Antibody design against a bacterial ChrR-like cupin domain-containing protein

Target sequence, whose residues carry no prefix: MAKKQQEIHEVESIPWRPVENCPGVYEKILNYDPETGSVTRLLKYEPGTRTEEVLVHDFYEEILVLEGTLIDVRKNLVFKKGYYGYRHPGMEHGPYYSPDGMITFEIRTYECKKDKGHGEVESDDRG

Starting antibody Fv, with heavy (H:) and light (L:) chains each numbered sequentially: VH: EVQLVESGGGLVQPGGSLRLSCAASGFTFNGLSNHWVRQAPGKGLEWVAYIILVDGKTYYADSVKGRFTISADTSKNTAYLQMNSLRAEDTAVYYCAREVVVSSSTGGIKFYWGQGTLVTVSS VL: DIQMTQSPSSLSASVGDRVTITCRASQSTSSFVAWYQQKPGKAPKLLIYSASKLQSGVPSRFSGSRSGTDFTLTISSLQPEDFATYYCQQFYGRSFTFGQGTKVEIK

Folding the sequences together gives this model.
């Protein structure tokens, strides 16, 4: 079984939790696959949030911007409500600036390779 | 050579208007934002306004909101500050500053400053 | 708004002295802090960016450091041209704030 089966439900009662070592960044974990480490979450930047580093992940990532704006500072790109992205492992992105704050819906997926053990989950929660 | 050159300062009566310009040169385009910062005689530095260059969004200090308008013309590499309903407390040297990404590998950021233009609001 | 509390407001020092100026941010700014030198009638001159990185052309006697929300500018051996007013600036949020300034004077 991948992620746990869940009926359509309200997520407002799930508390926002701070992302460790990421000032102004919060998440709600909506679902998780313990075998692969795949995650579905909401991610929030408080207004004025800036991050410092270029990010690189070892997972596939789908992102939909639900609210606000997110600036990729290095690439000089603006992402806003209704923007969709899909990242392969190794894609560089960020650092970010969100002067008005933002919320995204995000899915992280680890590819399950035949006859390989899974890799360790990389703990980069900035985006 | 990287330069920011302010112009348009001068003497104006209370209630009057003035438009400042900030011409930028020598930048590779990685500018994040353009700022105005002012310094009243004998006082410290006070941020006034900034504009995000990629999307044109603007932000203002409460002391100038509704009276001042920042804008930019990226094709001319120039920013502007339209100052309306000027008051004596707006008397200051106005500096243009630009926030620039200076490292394509890390996204590192610096501010570059102009030399300032004096605005005097007096009857 | 993130407030920057700078201290001291002034100090007297002799050529050759080690000078330390501090800024405390009211909340996290990460490394988004800069330090400036300003002489009368002149624009601020960038000394340190990203909390600790020395600007090109600035003498190595200047250094910056960060400990949590506390930021420090140090002049290891004060020179005659270093008598000026110094400011810290945060640029983490969306309203950019300065410390009140520190005037460094001849003792």
């Amino acid at each position: 079984m991948a992620k746990k089966q869940q009926e359509i439900h309200e997520v407002e009662s799930i508390p926002w939790r701070p992302v460790e070592n990421c000032p102004g960044v919060y998440e709600k974990i909506l679902n998780y696959d313990p075998e692969t480490g795949s995650v579905t979450r909401l991610l929030k930047y408080e207004p004025g949030t800036r991050t410092e580093e270029v990010l690189v992940h070892d997972f596939y990532e789908e992102i939909l911007v639900l609210e606000g704006t997110l600036i990729d500072v290095r690439k000089n790109l603006v992402f806003k409500k209704g923007y969709y992205g899909y990242r392969h492992p190794g894609m560089e992105h960020g650092p970010y600036y969100s002067p008005d704050g933002m919320i995204t819906f995000e899915i992280r997926t680890y590819e399950c390779k035949k006859d390989k053990g899974h890799g360790e989950v990389e703990s980069d929660d900035r985006g | 050579e990287v330069q920011l050159v302010e112009s348009g300062g001068g003497l104006v009566q209370p209630g009057g208007s003035l438009r400042l310009s900030c011409a930028a040169s020598g930048f590779t385009f990685n500018g994040l934002s353009n700022h105005w910062v002012r310094q009243a005689p004998g006082k410290g530095l006070e941020w006034v306004a900034y504009i995000i260059l990629v999307d044109g969004k603007t932000y203002y200090a409460d002391s100038v909101k509704g009276r001042f308008t920042i804008s930019a013309d990226t094709s001319k590499n120039t920013a502007y500050l339209q100052m309306n309903s000027l008051r004596a407390e707006d008397t200051a040297v106005y500096y243009c500053a630009r926030e620039v990404v200076v490292s394509s590998s890390t996204g590192g950021i610096k501010f570059y400053w102009g030399q300032g233009t004096l605005v005097t609001v007096s009857s | 708004d993130i407030q920057m509390t700078q201290s001291p407001s002034s100090l007297s020092a002799s050529v050759g002295d080690r000078v330390t100026i501090t800024c405390r941010a009211s909340q996290s700014t990460s490394s988004f802090v800069a330090w400036y030198q300003q002489k009368p009638g002149k624009a601020p001159k960038l000394l340190i960016y990203s909390a600790s990185k020395l600007q090109s052309g600035v003498p190595s006697r200047f250094s910056g450091s960060r400990s949590g929300t506390d930021f420090t500018l140090t002049i290891s051996s004060l020179q005659p041209e270093d008598f000026a007013t110094y400011y810290c600036q945060q640029f983490y949020g969306r309203s950019f704030t300065f410390g009140q300034g520190t005037k460094v004077e001849i003792k």

Every structure and effect described here is computed, and none rests on a binding measurement.

1. Q: What does H:Y50V+H:D55L, in CDR-H2, do to the starting design? A: The variant is expected to be a weaker binder. H:Y50 forms a hydrogen bond with Y97 on a target strand, whereas the short valine finds no lasting contact. The leucine extends the aspartate's contact with V78 to T69, I71 and P99, a largely nonpolar patch that suits it. Among other shifts, H:Y59 loses its hold on D100 and H:V54 leaves N76. The lost interactions probably outweigh the added packing, though the two substitutions cannot be judged separately. The starting design remains the running best.

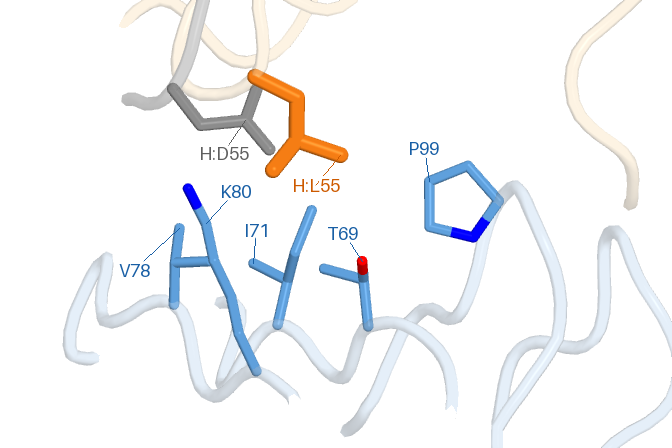
H:D55L beside T69, I71, V78, K80 and P99, with the old side chain in gray, the new one in orange and target residues in blue. Each close-up shows one of several predicted models, with close polar atoms joined by dashes; some don't hold up in repeat predictions, and the text doesn't count them.

2. Q: How does H:I109F, in CDR-H3, fare? A: We expect a weaker binder. The isoleucine only grazes R50 and V73, while the phenylalanine rests against V73 and P95, a reasonable setting for a nonpolar ring. Across the interface, L:S30 loses contact with E52. That loss may offset the gain, but the contacts give no clear explanation. The substitution is set aside.

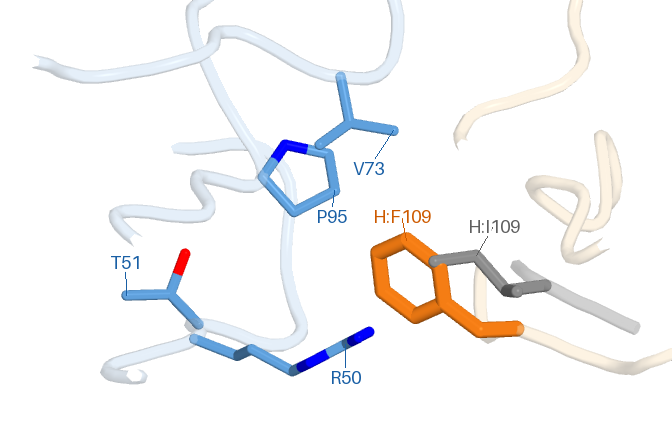
H:I109F with target residues R50, T51, V73 and P95.

3. Q: What follows from putting acidic residues in three loops, with H:V54D+H:S105D+L:S30E? A: This is expected to be a much weaker binder, and it cannot be placed reliably on the target. In the running best, H:V54 lies against N76 and V78, H:S105 brushes the target's V54 and R74, and L:S30 touches E52. An aspartate beside V78 would be costly to strip of water, and a glutamate beside E52 would bring like charges together. Both explanations are inferences from the old contacts, and none of the substitutions is kept.

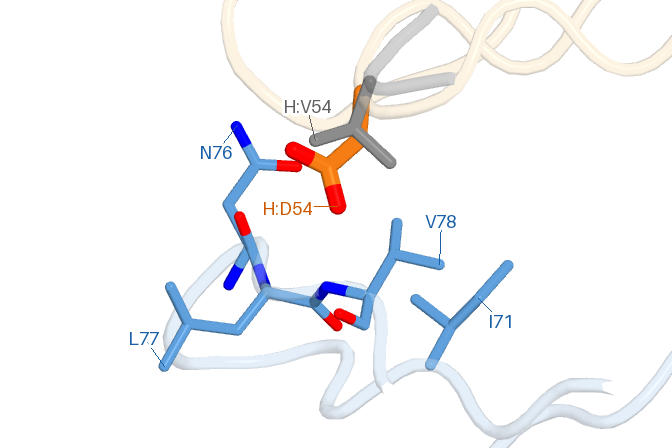
H:V54D near I71, N76, L77 and V78, with the variant laid onto the earlier design's pose.

4. Q: What happens with L:S31Y+L:Y92G, in CDR-L1 and CDR-L3? A: A much weaker binder is expected, with no dependable binding position. L:S31 hydrogen-bonds to E52 through both backbone and side chain, an arrangement that a bulky tyrosine may disturb. L:Y92 covers T49 and R50 and bonds to the backbone of P23, and glycine has no side chain for either job. Either substitution could account for the result. We stay with the starting design.

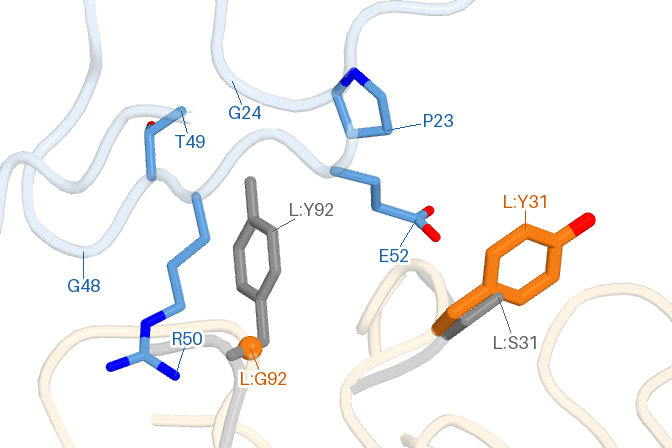
L:Y92G and L:S31Y near P23, G24, G48, T49, R50 and E52, with the variant superimposed on the earlier design's pose.

5. Q: And H:E99R+L:F32T, in CDR-H3 and CDR-L1? A: Again we expect a much weaker binder, and the model settles on no convincing complex. Both original residues engage R50: H:E99 forms a salt bridge with it, and L:F32 lies across R50, T51 and E52. Arginine would turn attraction into repulsion, while threonine offers far less surface than a ring. Together they probably dismantle the site that receives R50, and neither is carried forward.

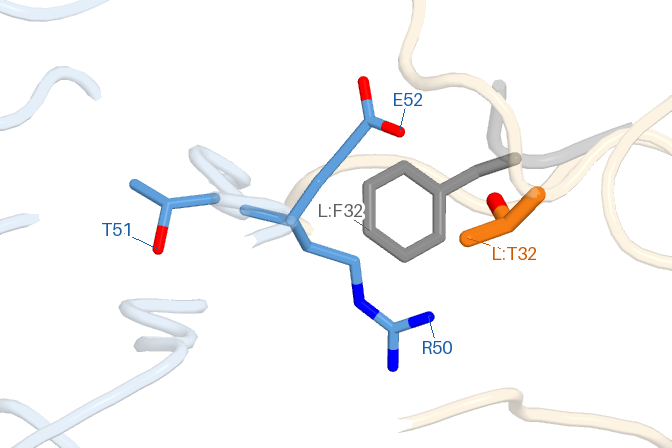
L:F32T near R50, T51 and E52, with the variant placed in the earlier design's pose.

6. Q: What is the effect of H:S104I, in CDR-H3? A: The variant is expected to be a weaker binder. Serine makes only glancing contact with R74, in a target loop, and isoleucine presses against it more fully. The contacts do not explain why this is worse. Perhaps a branched, greasy side chain is poorly suited to a spot whose only partner is charged. The serine stays.

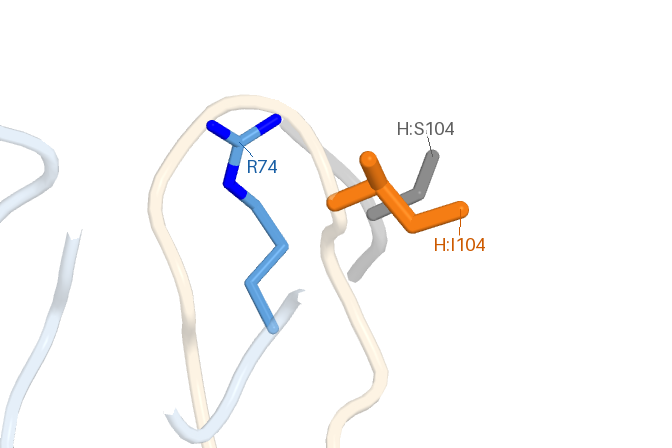
H:S104I beside the target's R74.

7. Q: What about H:V101Y, also in CDR-H3? A: This is expected to be a stronger binder. Valine reaches only V73, whereas tyrosine keeps that contact and adds R74 and P95. An aromatic face can lie well against both a proline ring and an arginine side chain, which probably explains the gain. Because the substitution is made alone, we can credit it directly. It enters the running best.

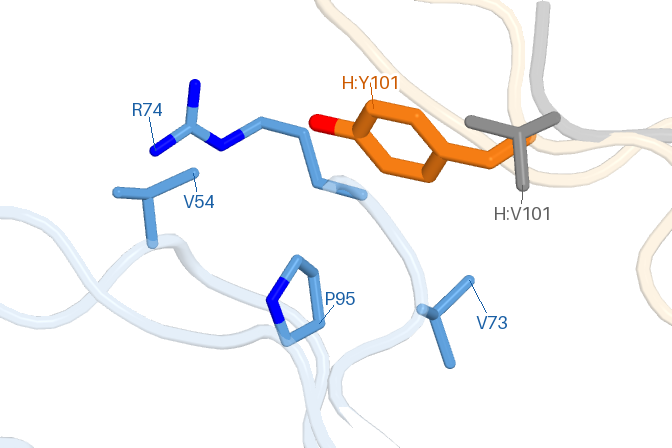
H:V101Y with the target's V54, V73, R74 and P95.

8. Q: How do the smaller residues of H:Y59T+L:S30G, in CDR-H2 and CDR-L1, perform? A: They are expected to give a much weaker binder. H:Y59 sits against P99 and D100 and hydrogen-bonds to D100, but threonine makes no stable contact. Glycine at L:30 retains only a trace of the serine's contact with E52. L:R94 also gains a contact with P47 while losing its salt bridge to D100 and its bond to the P99 backbone. The loosened grip on the P99–D100 loop is a likely cause, although the glycine may contribute. The step 7 design stands.

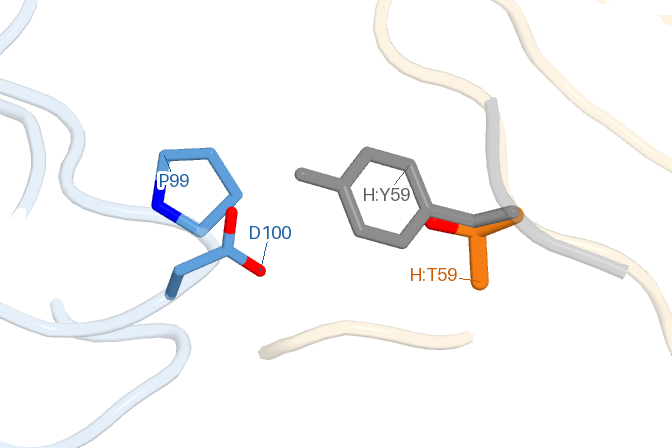
H:Y59T next to target residues P99 and D100.

9. Q: Where does H:Y101V+L:Y92F+L:G93S, spanning CDR-H3 and CDR-L3, leave us? A: With what is expected to be a much weaker binder. Returning to valine gives up R74 and P95, undoing step 7. Phenylalanine at L:92 touches P23 and T49 but loses the hydrogen bond to P23 and the contact with R50. Serine at L:93 just brushes G48, and the glycine's backbone bond to Y97 disappears. Glycine may allow a close approach or a backbone shape that serine does not, but this step cannot apportion the loss. All three substitutions are dropped.

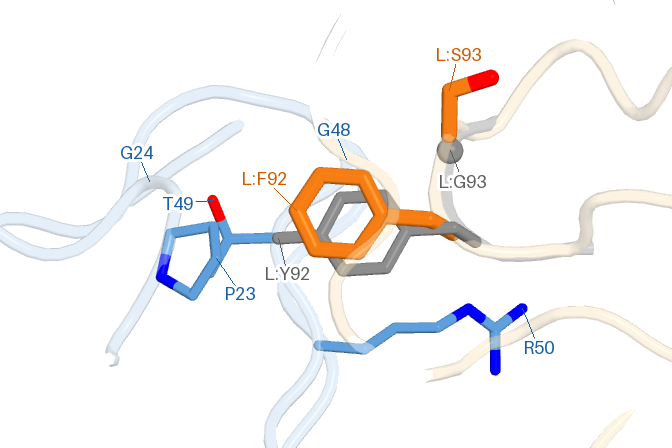
L:Y92F and L:G93S with P23, G24, G48, T49 and R50.

10. Q: What comes of H:I52W+H:V54S+L:S28L, in CDR-H2 and CDR-L1? A: The expectation is a much weaker binder, with no trustworthy placement on the target. In the running best, H:I52 fits against I71 and Y97, H:V54 against N76 and V78, and L:S28 against P23. Tryptophan may be too large for the first site, and serine too small and polar for the second. The leucine's part is unknown. The running best is unchanged.

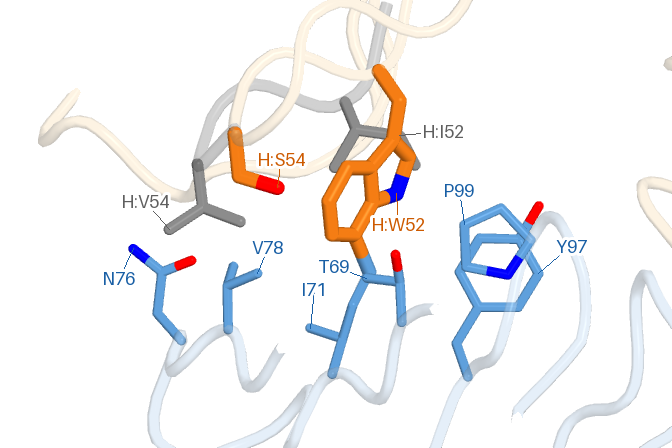
H:I52W and H:V54S with T69, I71, N76, V78, Y97 and P99.

11. Q: How does H:I52L+H:V54I+H:I109F, in CDR-H2 and CDR-H3, compare? A: It is expected to be a stronger binder. Leucine preserves the contacts with I71 and Y97. Isoleucine at H:54 adds L77 to N76 and V78, covering more of that strand, although H:D55 loses V78. H:F109 meets V73 and P95 as in step 2, where it was unfavorable alone. It may work better now that H:Y101 shares those partners, or the CDR-H2 substitutions may supply the gain. All three join the running best.

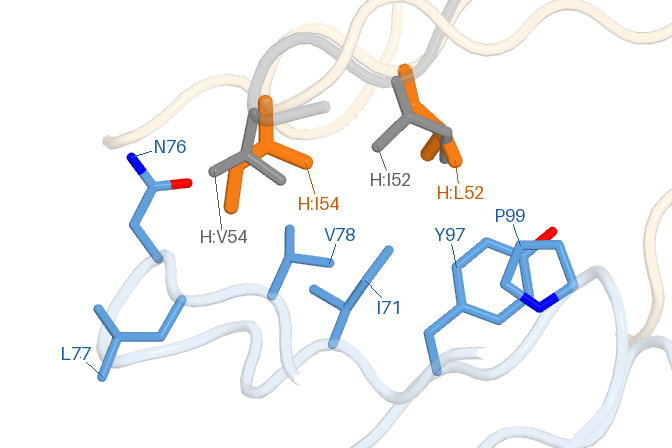
H:V54I and H:I52L with I71, N76, L77, V78, Y97 and P99.

12. Q: What does L:S31I+L:F32L+L:Y92N do in CDR-L1 and CDR-L3? A: We expect a much weaker binder, and the antibody shifts on the target. Isoleucine loses both of the serine's bonds to E52. Leucine at L:32 lies against G24, G48 and T49 instead of R50, T51 and E52, and asparagine at L:92 is left skimming P47. The heavy chain picks up some packing on I71 and R50, but H:Y59 leaves P99 and D100. The two rings and the serine probably help to position the whole antibody. We keep the step 11 design.

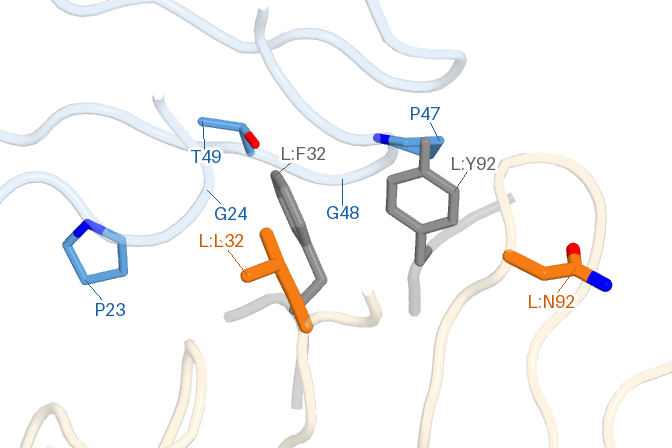
L:F32L and L:Y92N near P23, G24, P47, G48 and T49, with the old binder laid onto the new pose.

13. Q: What happens with H:F109Y+L:Q55E+L:Y92F, in CDR-H3, CDR-L2 and CDR-L3? A: This is expected to be about as strong a binder as the running best. H:Y109 keeps V73, exchanges P95 for R50 and E52, and bonds to the T51 backbone. L:F92 loses the bond to P23 but packs against P23, T49 and R50, suggesting that the ring matters more than the hydroxyl. L:55 has no persistent target contact in either form. E52 gains a hydrogen bond from L:S50 while losing one from L:S30 and one from the L:S31 backbone. Gains and losses may simply cancel, and the variant is not adopted.

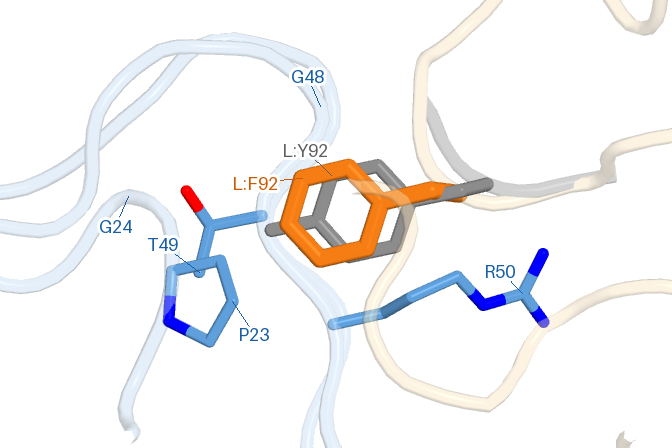
L:Y92F with P23, G24, G48, T49 and R50.

14. Q: What is the result of L:T29I+L:Y92W, in CDR-L1 and CDR-L3? A: A stronger binder is expected. Tryptophan spreads over P23, G24, G48, T49 and R50, and bonds to the backbone of R50 instead of P23. The two target glycines leave backbone accessible, which suits a broad, flat ring. H:F109 also gains contact with R50, while L:S30 and L:S31 each lose a hydrogen bond to E52. Neither residue at L:29 holds a contact with the target, so tryptophan is the likelier source of the gain, though isoleucine could help shape its loop. Both are carried forward.

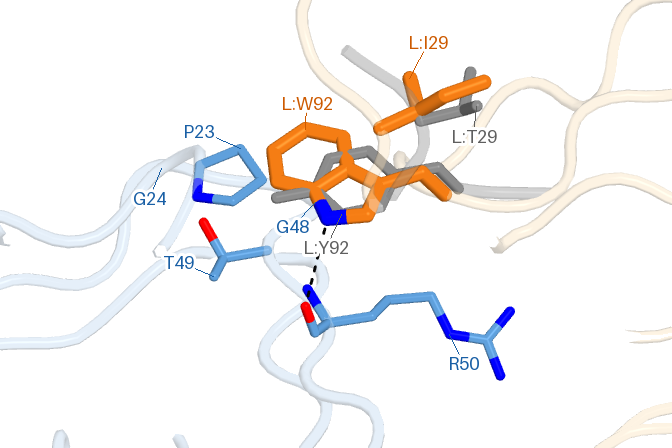
L:Y92W and L:T29I with P23, G24, G48, T49 and R50.

15. Q: How does H:F109W+L:W92L, in CDR-H3 and CDR-L3, turn out? A: It is expected to be a much weaker binder. H:W109 meets the same R50, V73 and P95 as the phenylalanine. Leucine at L:92 makes only faint contact with P23, G48, T49 and R50, and the hydrogen bond is gone. This points to the loss of the L:92 ring, though crowding at H:109 cannot be excluded. Neither substitution is kept.

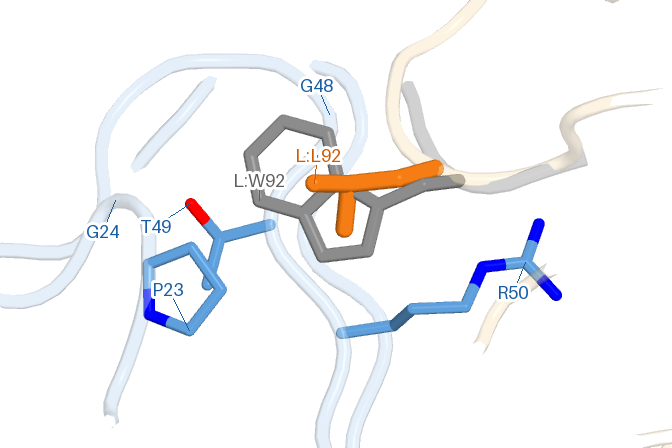
L:W92L with P23, G24, G48, T49 and R50.

The best design overall comes from step 14 and carries H:I52L+H:V54I+H:V101Y+H:I109F+L:T29I+L:Y92W. Its interface is modelled with confidence, and it is expected to be a much stronger binder than the starting design.

Final sequence: VH: EVQLVESGGGLVQPGGSLRLSCAASGFTFNGLSNHWVRQAPGKGLEWVAYILLIDGKTYYADSVKGRFTISADTSKNTAYLQMNSLRAEDTAVYYCAREVYVSSSTGGFKFYWGQGTLVTVSS VL: DIQMTQSPSSLSASVGDRVTITCRASQSISSFVAWYQQKPGKAPKLLIYSASKLQSGVPSRFSGSRSGTDFTLTISSLQPEDFATYYCQQFWGRSFTFGQGTKVEIK

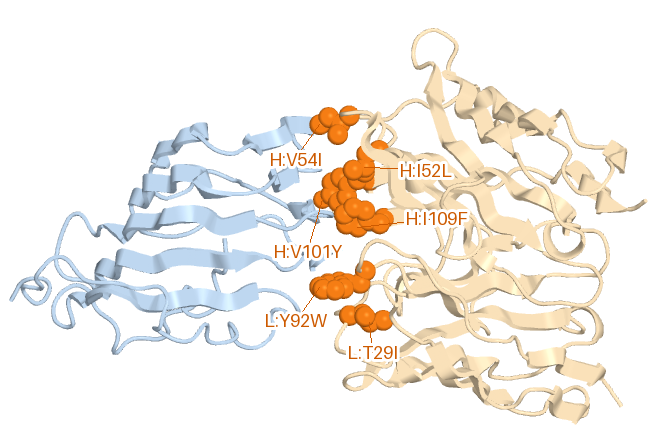
The final complex, with the target in pale blue, the binder in pale orange and side chains that differ from the start as orange spheres.

What does this target want from a binder? The predictions favor aromatic rings on two surfaces. One runs from P23 and G24 to G48–E52 and is covered by tryptophan at L:92 and phenylalanine at L:32. The other comprises V73, R74 and P95, where tyrosine at H:101 gives the only gain traced to a single substitution. Phenylalanine at H:109 lies beside it, with a value that may depend on its neighbors. Around I71, N76–V78 and Y97, the predictions favor medium-sized aliphatic residues, with leucine at H:52 and isoleucine at H:54.

They also favor keeping the polar partners: glutamate at H:99 for R50, tyrosine at H:50 and the glycine backbone at L:93 for Y97, serine at L:31 for E52, and H:K57, H:Y59 and L:R94 for D100. The things to avoid, judged mostly from combined substitutions, are a positive charge facing R50, an added acid beside E52, small polar residues at H:54, tryptophan at H:52, and loss of the ring at H:50, H:59, L:32 or L:92. Extra contact alone is not enough, as isoleucine at H:104 shows: the predictions favor added packing that suits its patch and preserves most of the surrounding network.